Nanobody mutations against Wag31

An arginine on a helix of Wag31, a cell wall synthesis protein from Mycolicibacterium sp. GF69, stands out in this binding site, offering both a charged tip and a long stem to pack against. Acidic and hydrophobic residues share its helix, and a histidine-bearing loop lies nearby.

Target sequence: MADLERQLAEPRDAHDPGAGRHRLTAEEVHNVAFSKPPLFKRGYDEDEVDAFLERVETTLRDPSAAGGLKPADLDGLTFSKPPIGKRGYNEDEVDSFLRLIEIELTQRS

Starting nanobody (VHH): QVQLQESGGGLVQAGGSLRLSCAASGQTSSRNLMGWFRQAPGKEREFVALIFIKLGITYYADSVQGRFTISRDNAETTVYLQMNSLKPEDTAVYYCAADDPSSGRSFREFGYWGQGTQVTVSS

Backbone model:
Amino acid sequence: MADLERQLAEPRDAHDPGAGRHRLTAEEVHNVAFSKPPLFKRGYDEDEVDAFLERVETTLRDPSAAGGLKPADLDGLTFSKPPIGKRGYNEDEVDSFLRLIEIELTQRS
Amino acid sequence: QVQLQESGGGLVQAGGSLRLSCAASGQTSSRNLMGWFRQAPGKEREFVALIFIKLGITYYADSVQGRFTISRDNAETTVYLQMNSLKPEDTAVYYCAADDPSSGRSFREFGYWGQGTQVTVSS
């Protein structure tokens, strides 16, 4: 069964690049909000997720900048548990959003 | 476990429209990314559209952009694919897919798949 990442990496028609296409934008990343994890579960550390999403946002605003994210930067990406007393961000929601980010970065590379 | 059931496929003339539905049951609180894929005979399954259920963010393959619209119901248990301006090239079995949060390291495959619904577009 073909995977999503490979299919999105197929050649694009450069004659009409991006016309009518929805792309993940820096504004959408800036405005994303994650729920708390389910009761009795701890999620991902909020500061770590937020710092990574700032890097995504910067990359989407200026793809030519040195140090921009590439799809390979999401390989094996995970986040620490939050500090004691904090619940963090819902892991499932963050993980799903990372898939959207990987799709977008693959499209731009 | 998540169970997905597609409906709404059928035979339609080129230029026509169809609306596919994907009803999801099971662990509804963990489904954050759902989408549609399609497979024509003898071809690889290809991406069509995605929706991040909680946020409403959508993403489309180039071949369907502007013609297809993915959406969800208010209860977030059903995802729709509105297919307009259909072409013979859209003929395929359409599959609904959902992410599997327990396999969160794999960005390459969805964990849950429906059985498919046939869409046939005649010229």
């Amino acid at each position: 069964m073909a995977d999503l990442e490979r299919q999105l990496a197929e050649p694009r028609d450069a004659h009409d690049p991006g016309a009518g296409r929805h792309r993940l934008t820096a504004e959408e990343v800036h405005n994303v909000a994650f729920s708390k994890p389910p009761l009795f579960k701890r999620g991902y550390d909020e500061d770590e997720v937020d710092a990574f999403l700032e890097r995504v946002e910067t990359t989407l605003r200026d793809p030519s900048a040195a140090g921009g994210l590439k799809p390979a930067d999401l390989d094996g990406l995970t986040f620490s548990k939050p500090p004691i007393g904090k619940r963090g961000y819902n892991e499932d929601e963050v993980d799903s959003f990372l898939r959207l980010i990987e799709i977008e970065l693959t499209q731009r590379s | 476990q998540v169970q997905l059931q597609e409906s709404g496929g059928g035979l339609v003339q080129a230029g026509g429209s169809l609306r596919l539905s994907c009803a999801a049951s099971g662990q509804t609180s963990s489904r954050n990314l759902m989408g549609w894929f399609r497979q024509a005979p003898g071809k690889e399954r290809e991406f069509v559209a995605l929706i991040f259920i909680k946020l409403g963010i959508t993403y489309y393959a180039d071949s369907v952009q502007g013609r297809f619209t993915i959406s969800r119901d208010n209860a977030e248990t059903t995802v729709y694919l509105q297919m307009n301006s259909l072409k013979p090239e859209d003929t395929a079995v359409y599959y609904c897919a959902a992410d599997d949060p327990s396999s969160g390291r794999s960005f390459r495959e969805f964990g849950y798949w429906g059985q498919g619904t046939q869409v046939t577009v005649s010229s």

Numbering runs sequentially along each chain, not by an antibody scheme. All structures and effects on binding here are computed predictions, not measurements.

The arginine is target R99, and at the start binder L33, D99 and F107 lie against it. In the binder's CDR2, F52 rests on target E93, S96 and F97, while Y59 reaches target R23, I103 and Q107. Each round begins from the best design so far and is compared with it.

Round 1. L55I, in CDR2, is predicted to be harmful. The leucine rests on target V32, whereas the isoleucine variant cannot be placed reliably on the target. Branching closer to the backbone may suit this loop poorly, though there are no new contacts to check that against. L55 stays.

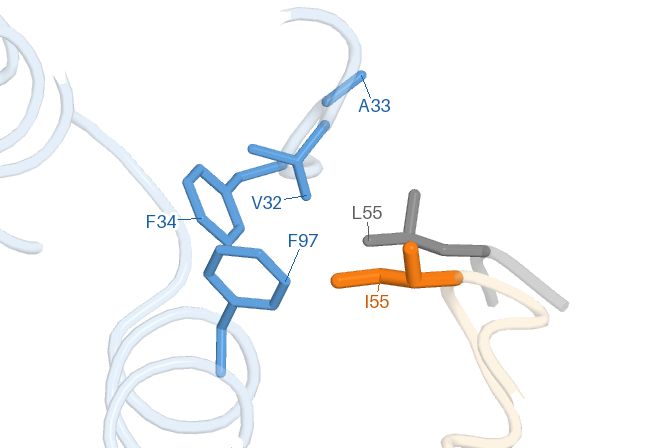
L55I near target V32, A33 and F34, with the old side chain gray, the new one orange and target residues blue. These views use one predicted model apiece and draw its polar contacts as dashes; the discussion ignores those that don't recur across predictions.

Round 2. L33Y in CDR1 and I57M in CDR2 are together predicted to be harmful. Beforehand, binder L33 touches target R99 and binder I57 touches target E28; afterward, no dependable arrangement emerges. Either the bulkier ring or the longer methionine could be responsible, and both are dropped.

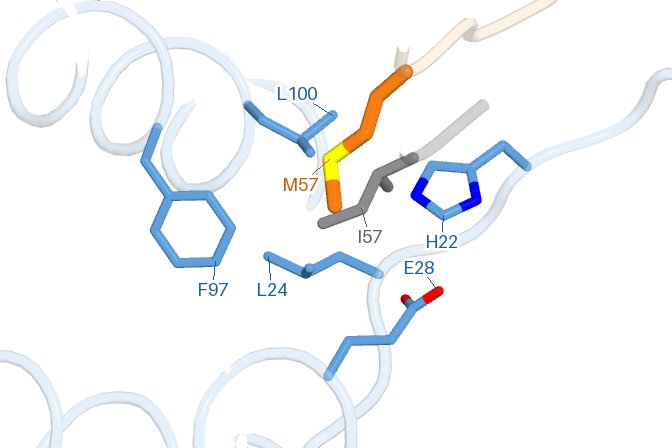
I57M beside target H22, L24, E28 and L100.

Round 3. The CDR1 mutation S30R is predicted to be harmless, with no real gain. Like the serine, the arginine only grazes target D92, so the opposite charges do not pair. Binder F107 meanwhile trades target L74 and L98 for I103. The starting design stands.

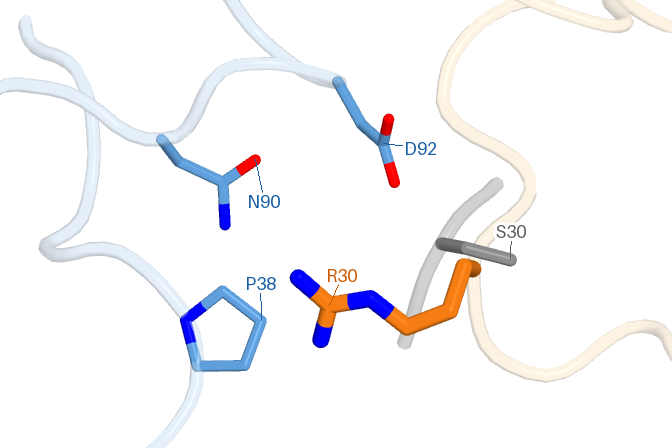
S30R near target P38, N90 and D92.

Round 4. F52Y, in CDR2, is predicted to be very helpful. The ring keeps target S96 and F97 and exchanges E93 for L100, plausibly a better partner for an aromatic side chain. Binder Q65 loses its hydrogen bond to the target G20 backbone. The added hydroxyl has no evident bonding partner, so the contacts only partly explain so large a gain. Y52 is carried forward.

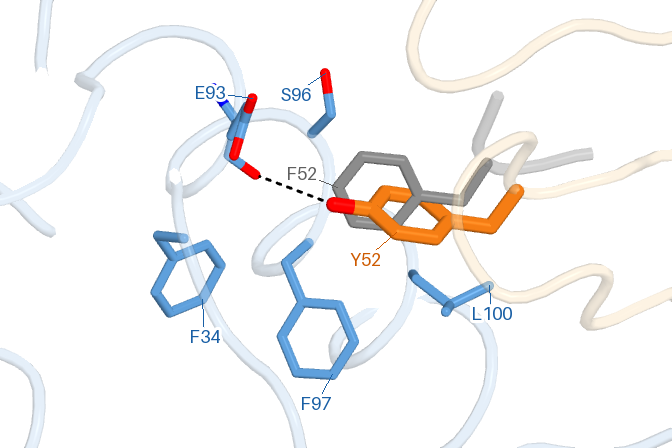
F52Y among target E93, S96, F97 and L100.

Round 5. At the same position, Y52D is predicted to be harmful. Where tyrosine covers target S96, F97 and L100, aspartate merely brushes S96 and L100. The nanobody moves, bringing its L33 and L50 onto target L100 but taking its I57 off target L24 and E28. A short, charged group seems a poor cover for this largely hydrophobic patch. Y52 stays.

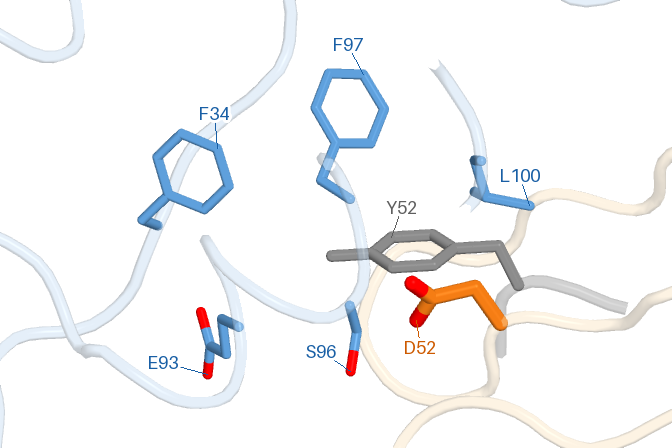
Y52D with target S96, F97 and L100.

Round 6. The prediction for binder D99Y, in CDR3, is that it is helpful. The aspartate hydrogen bonds to target S96 and forms a salt bridge with target R99; the tyrosine packs against both instead. Covering the arginine with a ring may be worth more here than matching its charge. CDR2 also engages target H22, through a backbone hydrogen bond from G56 and packing by I57. Y99 joins the best design so far.

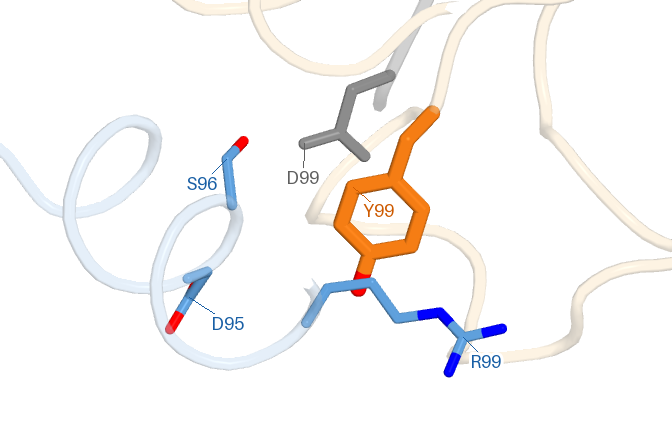
Binder D99Y beside target D95, S96 and R99.

Round 7. L33Y, now alone, is predicted to be very harmful. This CDR1 side chain keeps target R99 and adds I103, but the nanobody shifts and its G56 loses the hydrogen bond to target H22. The larger ring probably pushes the binder out of position, at a cost its extra packing cannot repay. Leucine is retained.

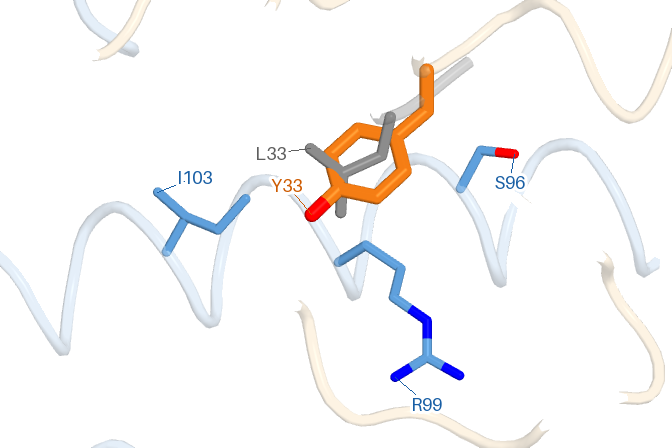
L33Y against target S96, R99 and I103.

Round 8. Pairing I57L in CDR2 with R105Y in CDR3 is predicted to be strongly harmful. Isoleucine spans target H22, R23, L24 and L100, while leucine reaches only E28 and L100, and the backbones of binder G56 and T58 let go of target H22. Binder R105 lies against target E102, but tyrosine finds no lasting partner. Release of the target loop is a likely cause, although the mutations cannot be judged separately. Neither is kept.

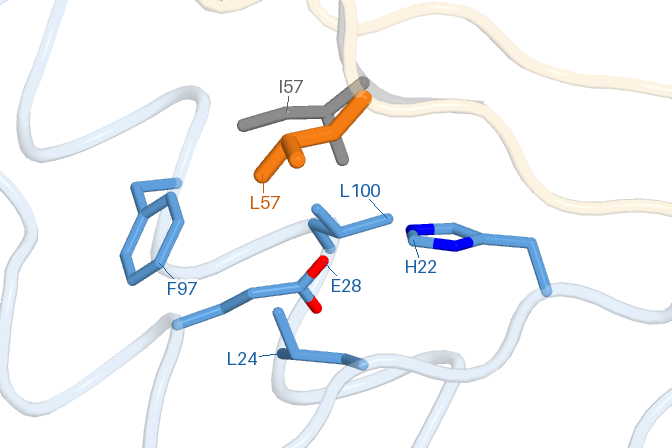
I57L near target H22, L24, E28 and L100, with the old binder laid onto the new pose.

Round 9. In CDR3, Y99N is predicted to be very harmful. Asparagine hydrogen bonds to target S96 and R99 and still leans on the arginine, but gives up the ring's packing on S96. The nanobody moves, and its G56, I57 and T58 lose their hold on target H22. As with aspartate, polar bonds appear to be no substitute for a broad ring. Y99 remains.

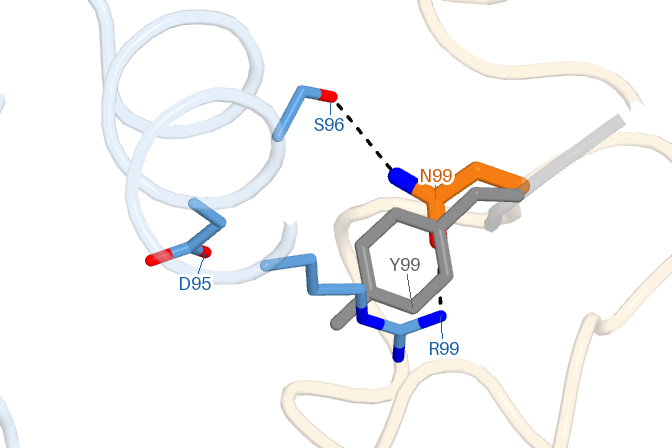
Binder Y99N beside target D95, S96 and R99.

Round 10. L33R in CDR1 plus G56P in CDR2 is predicted to be severely harmful. The leucine touches target R99 and the glycine backbone bonds to target H22, but the variant has no trustworthy placement. Arginine could repel target R99, and proline restricts the backbone and removes its amide hydrogen. Either might account for the result, and both are discarded.

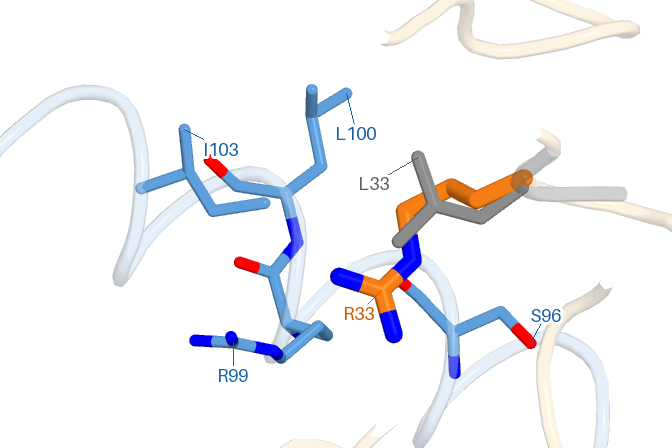
L33R near target S96, R99, L100 and I103, with the variant laid onto the earlier design's pose.

Round 11. The neighboring CDR3 mutations R105D and S106Q are predicted to be harmless, leaving things about level. The old residues' packing on target E102 and backbone hydrogen bond to target R99 disappear, and neither replacement makes a stable contact. Binder R108 may compensate, since it gains a salt bridge to target D75 and both packs on and bonds to target R99. The pair is not adopted.

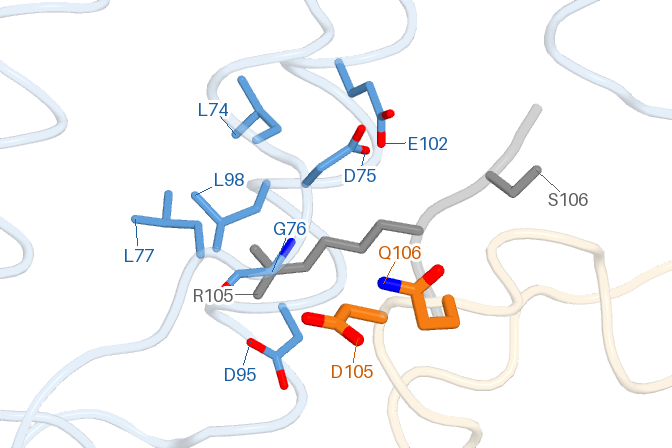
R105D and S106Q near target L74, D75, L98 and E102.

Round 12. Y52N and Y59W, both in CDR2, are jointly predicted to be very harmful. Binder Y52 covers target S96, F97 and L100, and binder Y59 lies along target L100, I103, E104 and Q107, hydrogen bonding to E104. The variant settles into no convincing position. Losing the first ring or enlarging the second could each spoil the fit to the helix. Both tyrosines stay.

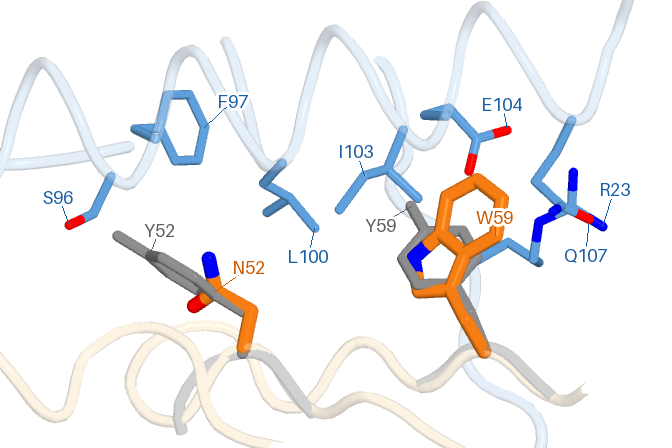
Y59W and Y52N near target F97, L100, I103 and E104, with the variant laid onto the earlier design's pose.

Round 13. K54V, in CDR2, is predicted to be harmful. A salt bridge with target E93 gives way to packing on target V32 and E93. The nanobody slides, so that its G56 leaves target H22 and its I57 leaves target H22 and R23. The lysine's charge pair may help keep CDR2 aligned, and K54 is retained.

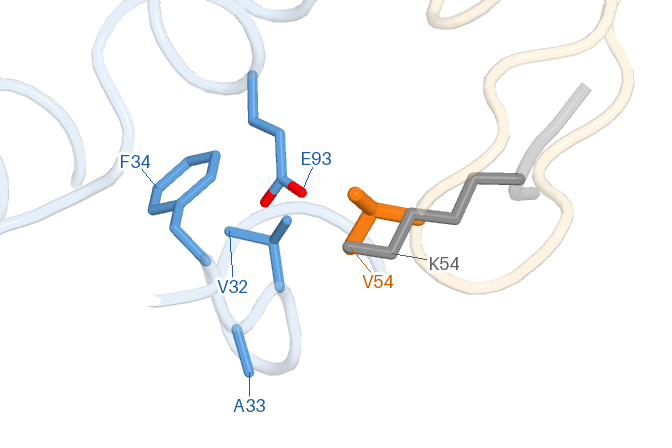
K54V beside target V32, F34 and E93.

Round 14. S30R, tried again with binder Y52 and Y99 in place, is predicted to be helpful. Serine hardly reaches target D92, but this time the CDR1 arginine packs against it and forms a salt bridge. Binder Y59, Y60 and D62 also pick up target L8, A9 and Q7, respectively. The contrast with round 3 suggests that the rest of the interface decides whether these charges can meet. R30 is carried forward.

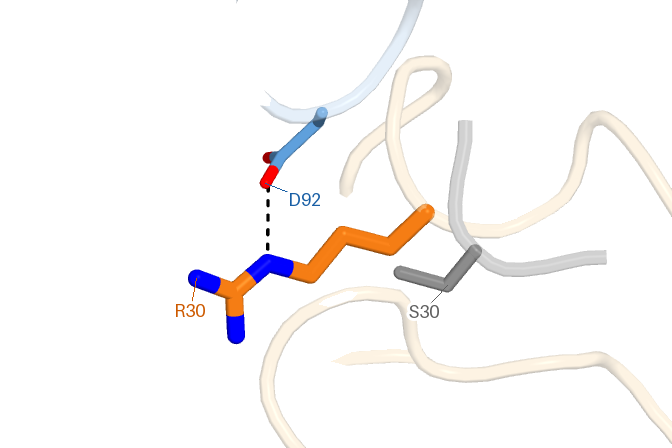
S30R next to target D92.

Round 15. E109P, in CDR3, is predicted to be harmless but brings no benefit. Neither side chain engages the target consistently. Binder F47, Y59 and Y60 lose contacts with target Q7, L8 and A9 at no clear cost, which hints that this N-terminal stretch contributes little. The best design so far keeps E109.

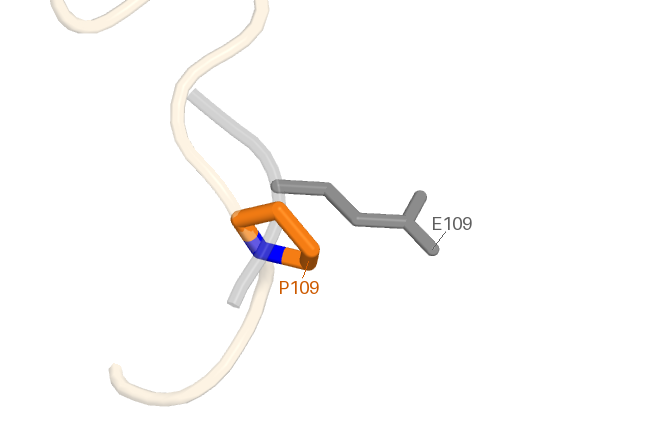
E109P, with no target residue close enough to be drawn.

Round 16. Combining L50G in CDR2 with Y99T in CDR3 is predicted to be strongly harmful. Binder L50 only skims target L4 and I103, while binder Y99 rests on target S96 and R99; the variant yields no reliable complex. Loss of the ring would agree with round 9, but glycine could also loosen the base of CDR2. Both mutations are dropped.

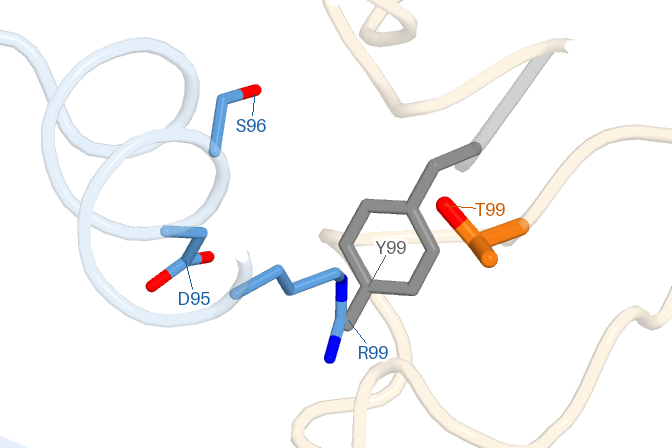
Binder Y99T near target D95, S96 and R99.

Round 17. Y52F and I57V, both in CDR2, are together predicted to be helpful. Phenylalanine keeps target S96, F97 and L100, and valine keeps target H22, R23, L24 and L100. The nanobody shifts, with its Y59 gaining target R23 and its framework F47 leaving target L4 and Q7. The unchanged partners do not explain the gain, and neither mutation can take sole credit. Unlike at the start, binder F52 now reaches target L100, so the ring's placement may matter more than a hydroxyl. Both are kept.

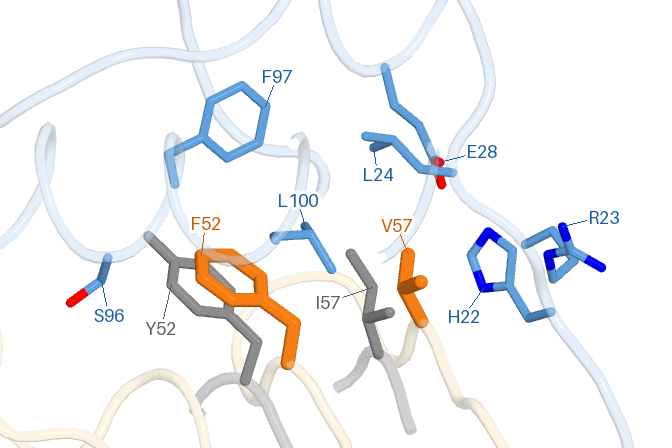
I57V and Y52F among target H22, R23, L24, S96, F97 and L100.

The round 17 design is the best overall. It differs from the start by S30R, I57V and D99Y, with position 52 back at phenylalanine. Its interface is modelled with confidence, and it is predicted to bind far better than the starting nanobody.

Final sequence: QVQLQESGGGLVQAGGSLRLSCAASGQTSRRNLMGWFRQAPGKEREFVALIFIKLGVTYYADSVQGRFTISRDNAETTVYLQMNSLKPEDTAVYYCAAYDPSSGRSFREFGYWGQGTQVTVSS

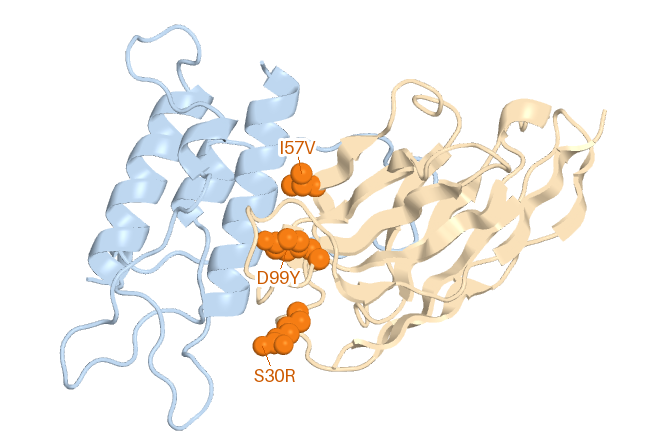
The whole final complex, with the target pale blue, the binder pale orange and the side chains changed by S30R, I57V and D99Y as orange spheres.

Against Wag31, the predictions favor aromatic rings along the helix: binder Y99 on target S96 and R99, phenylalanine or tyrosine at binder 52 seated on target F97 and L100, and binder Y59, never mutated alone, along target I103 and E104. They favor positive charges facing the helix's acidic end, with arginine at binder 30 where it can reach target D92, and lysine over valine at binder 54 near target E93. They also favor keeping binder G56 and T58 hydrogen bonded to target H22, with valine or isoleucine between them.

The predictions argue against small polar replacements at binder 52 and 99, and against tyrosine in place of binder L33. Several harmful mutations gain local contacts while pulling CDR2 away from target H22, a trade to avoid. Binder 105, 106 and 109 appear more tolerant, at least of R105D with S106Q and of E109P.